# Refining a nanobody against ribosomal protein bL21

Target, the bacterial large ribosomal subunit protein bL21: MAYAIFEDSGTQFKVEPGDVLEVDLRPVAEGTDTITFDKVLLISGDAGVKIGQPLVSGATVTAKLLGQIKDDKIFVERFTRRKGFHRRVGHRQKYLAIKIEAING

Starting nanobody: QVQLVESGGGLVRTGGSLRLSCAASGSGAYITIAKWYRQAPGLQREWIATINNGDDVTYASSVEGRFTGSRENEETVYLYLNNLEPEDTAVYYCEVIDLREKRDYWGQGTQVTVSS

Predicted structure:
Amino acid sequence: MAYAIFEDSGTQFKVEPGDVLEVDLRPVAEGTDTITFDKVLLISGDAGVKIGQPLVSGATVTAKLLGQIKDDKIFVERFTRRKGFHRRVGHRQKYLAIKIEAING
Amino acid sequence: QVQLVESGGGLVRTGGSLRLSCAASGSGAYITIAKWYRQAPGLQREWIATINNGDDVTYASSVEGRFTGSRENEETVYLYLNNLEPEDTAVYYCEVIDLREKRDYWGQGTQVTVSS
């Protein structure tokens, strides 16, 4: 099975076609259903391994945009008052859900 | 096995309304995200609405203000089609994403036909 490692928003992802995962938000034009990642660090396939220096030249990973997800990264609410400590409540983070379609390169 | 069924299509006059339904059934059925698409004869499939987790719905500009998506529960979503025009004639598809199982499913589509 082919796989790739790409970097997006400071995070590395090891993926195969068909994988469903979450990535950070980015501007997406209306009607866009495909996202392309061009920071590919490694591709492994039947023809061997390509290792980036630091990127594999010309390589991309394409994914289908599935939708936007609200998810809580850190959610601890404490209404007990503590001196010098947080008054923040939890917040919801937004991500894009994607499905990997192809590894090109 | 999860099955996804669209329903609610039919023949309607210009200016009419329909409610499309997208229901996931079977053991473990769960809708994290539902996406509505349509495909008119001879054209590419067009995204028209996304019902994200919770109550957030986004729309293509071609349908905004006329179509409304909603979630009934974790297994069923709707798309309300209002002020239909002949250009809305298409097969309407639902894609359901289950992020708990990291899978997506497609229905077989439901025909909407808008007559003059």

The site lay on the target's β-strands, centred on Lys64 to Lys70. Residues are numbered sequentially along each chain, not by an antibody scheme.

The nanobody's Ile33, Ile97 and Leu99 covered a hydrophobic patch around target Leu66 and Ile69, while its Lys35, Asn52 and Asn53 hydrogen-bonded to the target backbone. Its Asp56, Glu95 and Asp104 formed salt bridges with target Lys70, Lys64 and Lys99, respectively.

Every structure and outcome here reflects a computed view of the interface, not a laboratory measurement. Each mutant was built from, and compared with, the best design so far, called the reference.

## Valine, tryptophan, phenylalanine and asparagine at 53, 95, 99 and 104

Valine in place of Asn53, tryptophan in place of Glu95, phenylalanine in place of Leu99 and asparagine in place of Asp104 were together expected to hurt. No reliable pose emerged. The replacements removed the side chains that had bonded to the backbone of target Lys70 and paired with target Lys64 and Lys99, but no single loss could be blamed.

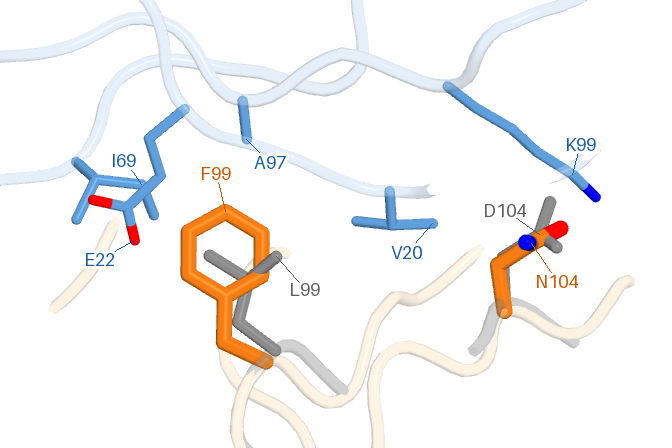
Phenylalanine in place of Leu99 and asparagine in place of Asp104, laid onto the earlier pose near target Val20, Ile69 and Lys99, with old side chains gray, new ones orange and target residues blue. Each close-up shows one of several predicted models, with close polar atoms joined by dashes; the text counts only contacts that most of the models share.

## Phenylalanine at 99

Alone, phenylalanine in place of Leu99 was expected to make little difference, and it was not kept. The ring retained leucine's contacts with target Ile69 and Ala97 and also reached Val20, Leu21 and Glu22. Perhaps offsetting this, binder Ile33 lost touch with target Ile69, and binder Asp56 lost its salt bridge.

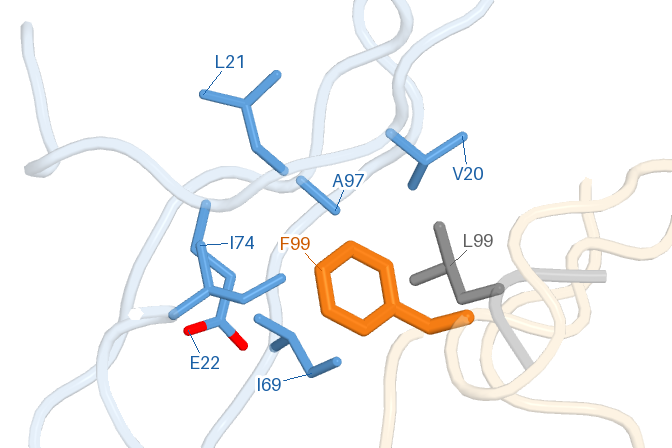
Phenylalanine in place of Leu99, with target Val20, Leu21, Glu22, Ile69 and Ala97.

## Serine, glutamine, histidine and glutamate at 33, 35, 102 and 104

A mutant with serine in place of Ile33, glutamine in place of Lys35, histidine in place of Lys102 and glutamate in place of Asp104 was expected to be a weaker binder. Its position on the target was uncertain. A small, polar serine would probably cover target Leu66, Gly67 and Ile69 less well than isoleucine had, though the other replacements may have contributed.

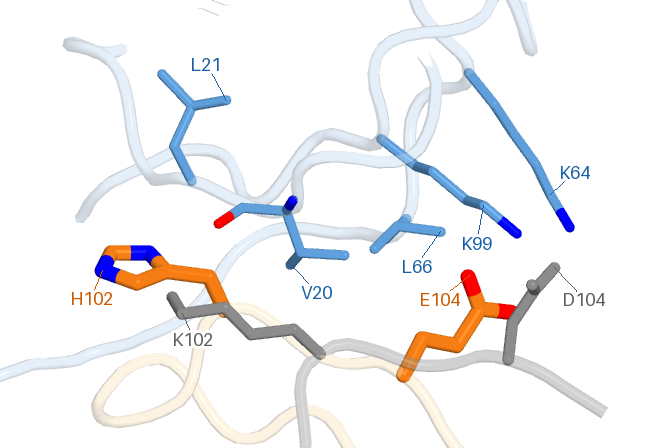
Glutamate in place of Asp104 and histidine in place of Lys102, near target Val20, Lys64 and Lys99.

## Tyrosine at 54

Tyrosine in place of Gly54, in CDR2, was expected to help. Glycine had made no lasting contact, whereas tyrosine hydrogen-bonded to target Gln68 and lay against Ile69, Lys70 and Lys94. An aromatic ring suits the long carbon stems of lysines, and the added contact apparently outweighed the loss of binder Asp56's salt bridge. This mutant became the reference.

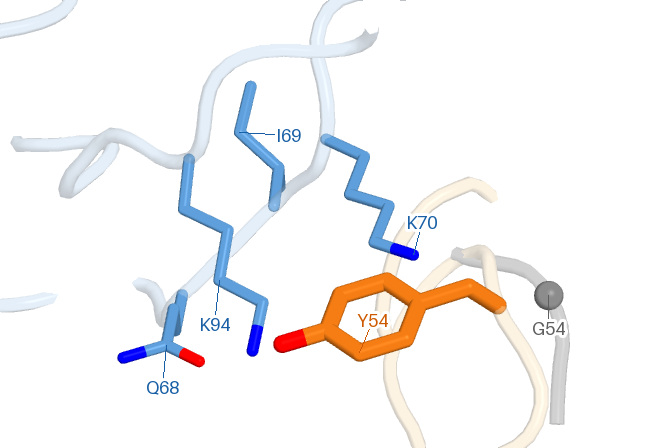
Tyrosine in place of Gly54, with target Gln68, Ile69, Lys70 and Lys94.

## Phenylalanine at 35 and 59, aspartate at 53, glutamate at 54

Phenylalanine in place of both Lys35 and Tyr59, aspartate in place of Asn53 and glutamate in place of Tyr54 were expected to hurt badly. The mutant could not be placed reliably. It lacked both the amine that had bonded to the backbone of target Leu66 and the ring at binder position 54, plausible costs that could not be separated.

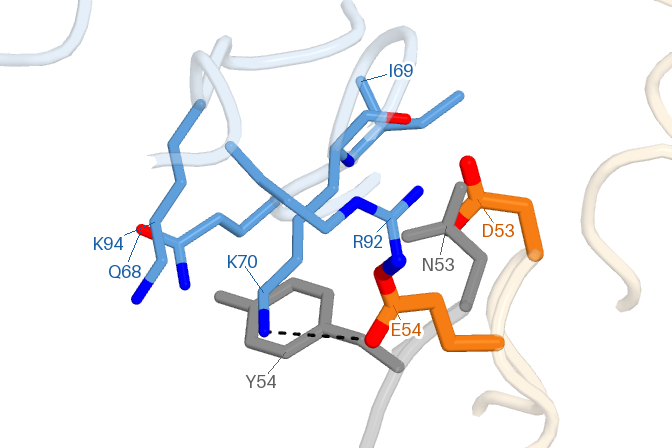
Glutamate in place of Tyr54 and aspartate in place of Asn53, near target Gln68, Ile69 and Lys70.

## Arginine at 53

With arginine in place of Asn53, the nanobody was expected to be a much weaker binder. Asparagine had rested on target Ile69 and bonded to the backbone of Lys70. No dependable pose was found with arginine, which may be too long for such a close fit.

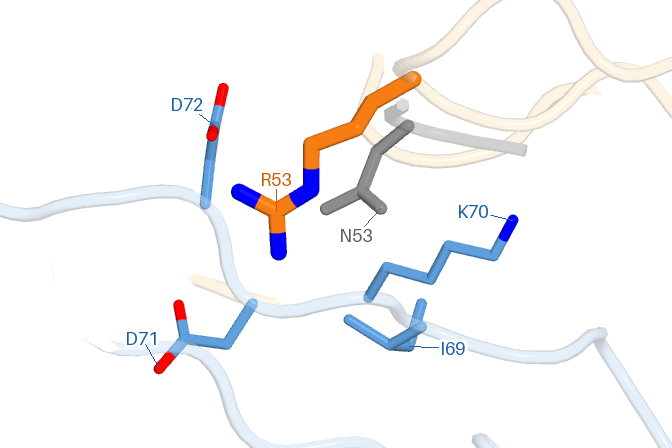
Arginine in place of Asn53, with target Ile69, Lys70, Asp71 and Asp72.

## Histidine at 52

Histidine in place of Asn52 was expected to hurt. In the reference, asparagine only grazed target Gln68, and the mutant's pose was uncertain, so the contacts offered little explanation.

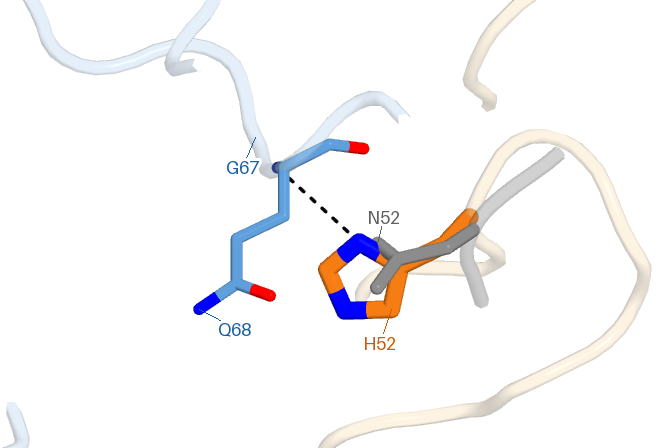
Histidine in place of Asn52, beside target Gly67 and Gln68.

## Leucine at 59

Leucine in place of Tyr59 was expected to leave binding about unchanged. Tyrosine had merely brushed target Glu30, and leucine found no regular partner, suggesting a peripheral position. The reference kept its tyrosine.

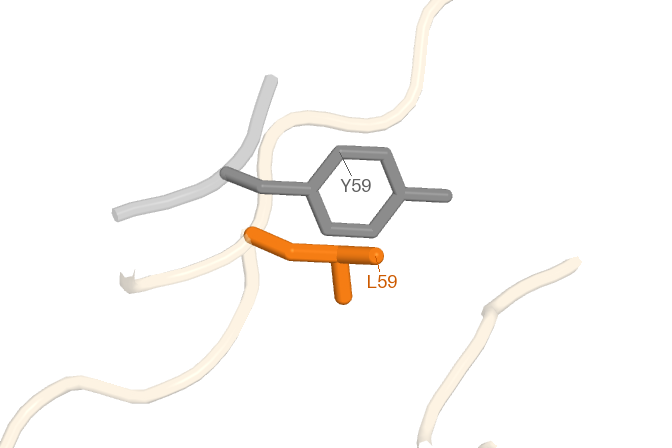
Leucine in place of Tyr59, with no target residue close enough to draw.

## Alanine at 52

Alanine in place of Asn52 was expected to give a weaker binder, and its pose was unreliable. Since both a larger and a smaller residue had fared poorly, crowding alone was an unlikely cause. Asparagine may have helped shape CDR2, although its target contacts could not show this.

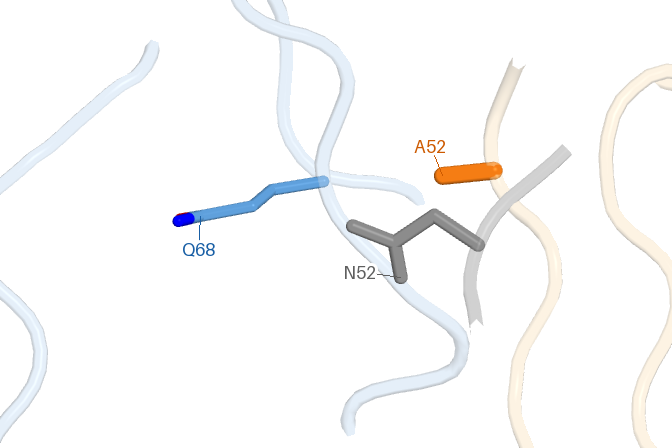
Alanine in place of Asn52, beside target Gln68.

## Leucine at 33

Leucine in place of Ile33, in CDR1, was expected to help greatly, and this mutant became the reference. Both isomers touched target Leu66, Gly67 and Ile69. Nearby, binder Thr32 gained contact with target Ile69, and binder Leu99 traded target Ala97 for Leu21. Moving the side chain's branch outward may have let the loops settle better, but these modest shifts did not fully explain so large a gain.

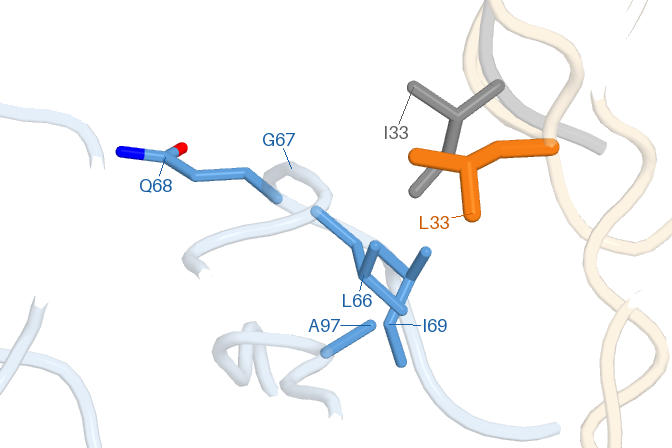
Leucine in place of Ile33, with target Leu66, Gly67 and Ile69.

## Serine at 99

Serine in place of Leu99 was expected to hurt. Leucine had nestled against target Leu21, Glu22 and Ile69, whereas serine scarcely reached the latter two. It probably left this largely hydrophobic surface poorly covered.

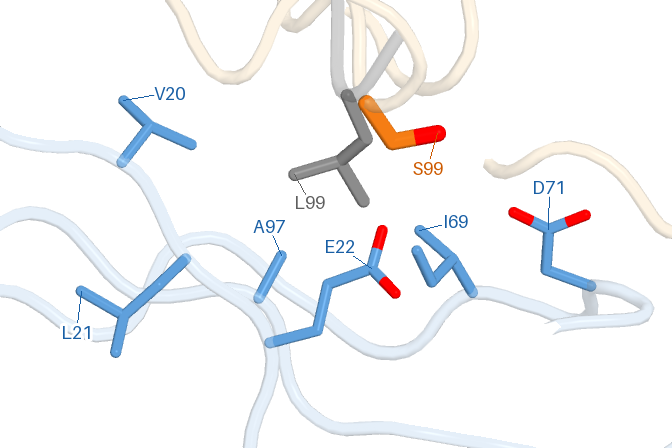
Serine in place of Leu99, with target Leu21, Glu22 and Ile69.

## Alanine at 35

The mutant carrying alanine in place of Lys35 was expected to be a weaker binder. Lysine had lain along target Leu66 and hydrogen-bonded to its backbone, and alanine did neither. A new contact between binder Leu99 and target Val20 apparently did not compensate.

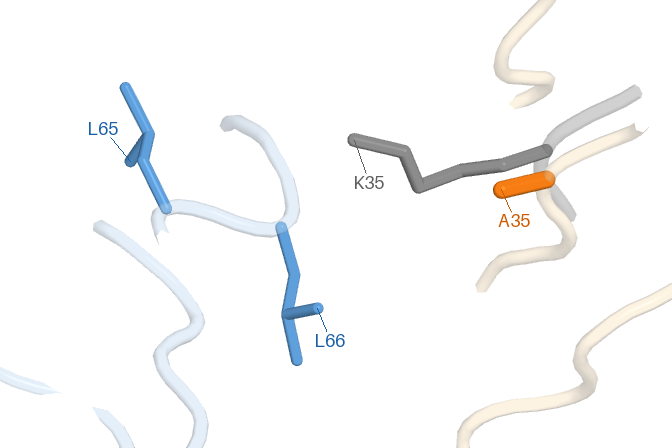
Alanine in place of Lys35, beside target Leu65 and Leu66.

## Asparagine at 104

Asparagine in place of Asp104 was expected to hurt. The side chain still rested against target Lys99, but the salt bridge became a hydrogen bond. Because the two residues are similar in size and shape, the result pointed to the value of the negative charge.

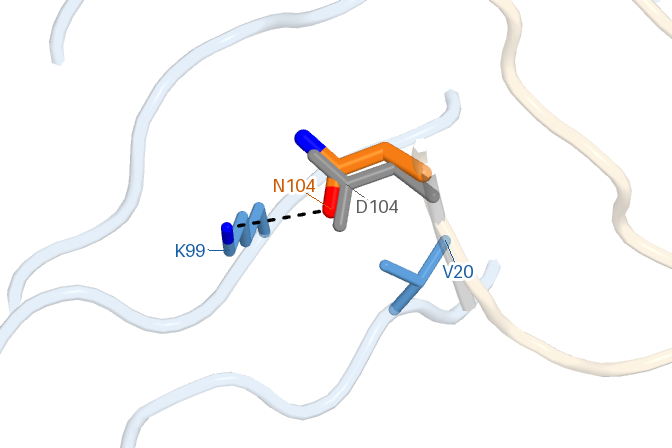
Asparagine in place of Asp104, with target Val20 and Lys99.

## Glycine at 55, asparagine at 98, arginine at 101 and 102

Glycine in place of Asp55, asparagine in place of Asp98 and arginine in place of both Glu101 and Lys102 were expected to make a stronger binder. All four passed into the reference.

Binder Lys102 had only skimmed target Val20. Arg102 formed a salt bridge with target Asp19, a hydrogen bond to the backbone of Lys14 and a backbone-to-backbone bond with Val20. Binder Arg103 also paired with target Asp19, and binder Leu99 reached target Val20. In exchange, binder Tyr37 and Glu95 let go of target Lys64, and binder Tyr54 left target Gln68.

Arg102 was the likeliest contributor, since positions 55, 98 and 101 had no persistent contacts before or after. It was never tested alone, however, and removing three acidic side chains may also have mattered near the target's lysines.

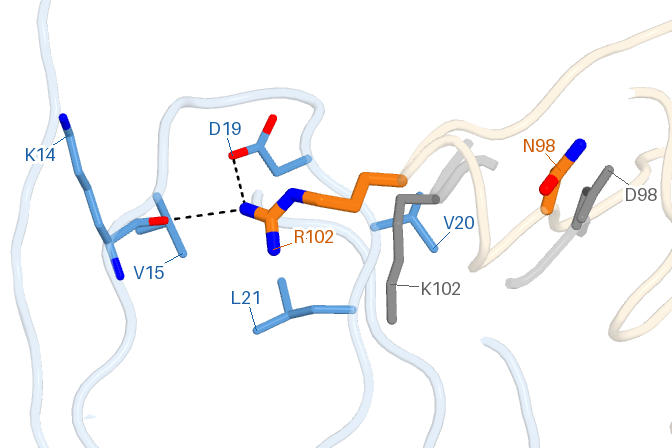
Arginine in place of Lys102 and asparagine in place of Asp98, near target Lys14, Asp19 and Val20.

## Tyrosine, lysine, aspartate and glutamate at 56, 102, 103 and 104

Tyrosine in place of Asp56, lysine in place of Arg102, aspartate in place of Arg103 and glutamate in place of Asp104 were expected to hurt severely. Positions 102 and 103 lost their bonds around target Asp19, probably the main cost. Binder Glu104 still paired with target Lys99, while binder Tyr56 found no stable partner. The pose shifted, and new contacts, including a salt bridge from binder Arg100 to target Asp72, did not make up the difference.

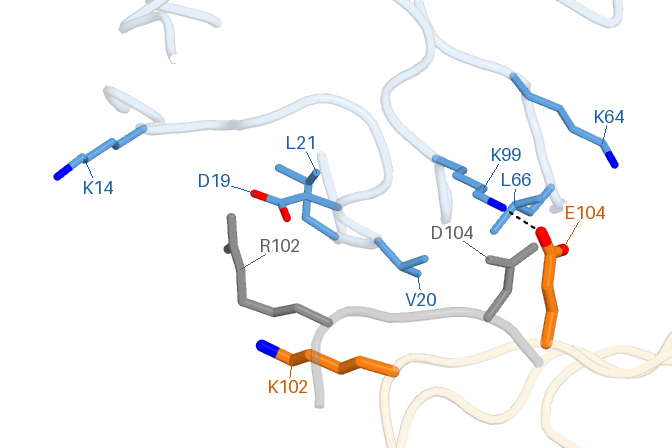
Lysine in place of Arg102 and glutamate in place of Asp104, near target Lys14, Asp19, Val20 and Lys99.

## Phenylalanine at 99, in a different background

This time, phenylalanine in place of Leu99 was expected to give a much weaker binder. The ring kept leucine's contacts with target Val20, Leu21 and Glu22 and added Ile69 and Ala97. However, binder Thr32 lost target Ile69, and binder Arg102 lost its bond to target Lys14. Bulk that the starting design had tolerated may have disturbed the contacts acquired since.

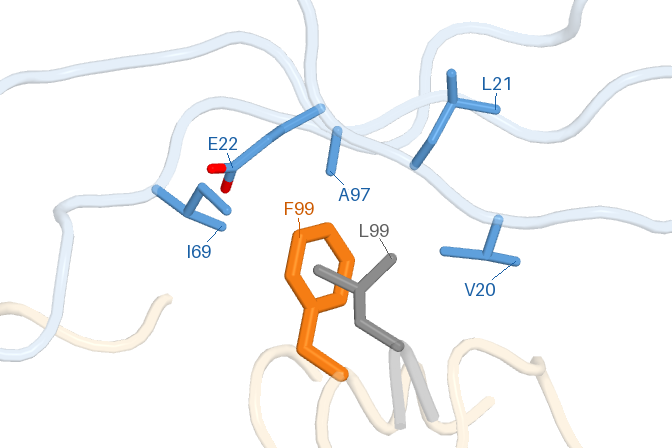
Phenylalanine in place of Leu99, among target Val20, Leu21, Glu22, Ile69 and Ala97.

## Tryptophan at 54

Tryptophan in place of Tyr54 was expected to be roughly neutral, so tyrosine stayed. Where tyrosine touched target Lys70, the larger ring also reached Gln68, Ile69 and Lys94. Binder Thr32 lost contact with target Ile69, possibly cancelling any gain.

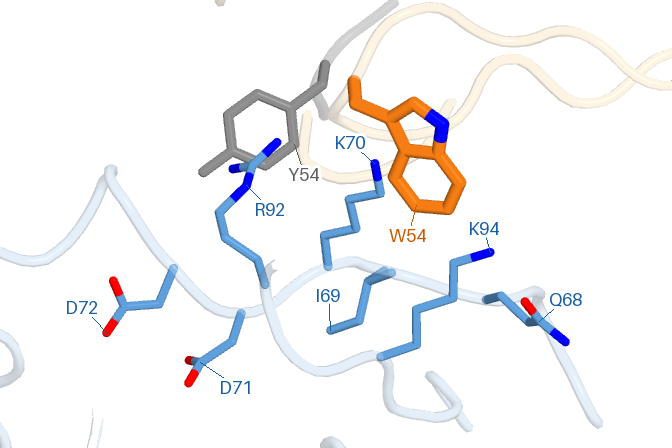
Tryptophan in place of Tyr54, with target Gln68, Ile69, Lys70 and Lys94.

## The resulting nanobody

The best design overall: QVQLVESGGGLVRTGGSLRLSCAASGSGAYITLAKWYRQAPGLQREWIATINNYGDVTYASSVEGRFTGSRENEETVYLYLNNLEPEDTAVYYCEVINLRRRRDYWGQGTQVTVSS

It carried Leu33, Tyr54, Gly55, Asn98, Arg101 and Arg102. Its interface was predicted with confidence, and it was expected to be a much stronger binder than the starting nanobody.

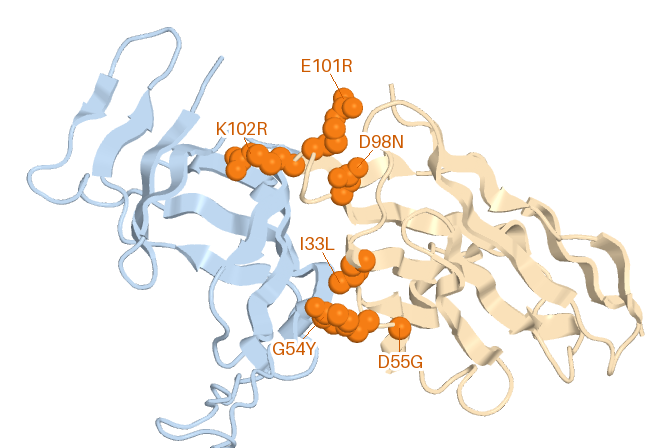
The whole final complex, with the target pale blue, the nanobody pale orange and side chains that differ from the start as orange spheres.

## What this target wants from a binder

The predictions favored aliphatic side chains at the centre: binder Leu33 and Ile97 over the target's Leu66 to Ile69 stretch, and binder Leu99 against target Val20 to Glu22. Beside these, they favored binder Lys35 and Asn53 for hydrogen bonds to the target backbone, an aromatic residue at 54 against target Lys70, and asparagine at 52 despite its slight contact. In CDR3 they favored complementary charges, with arginines at 102 and 103 facing target Asp19 and aspartate at 104 facing target Lys99.

They disfavored shortening binder Lys35, putting arginine at 53, neutralizing Asp104, and giving position 99 either serine or, in the refined interface, phenylalanine. Larger rings at 54 and 99 reached more of the target without improving predicted binding, so a replacement was best judged by what its neighbours lost as well as by what it gained.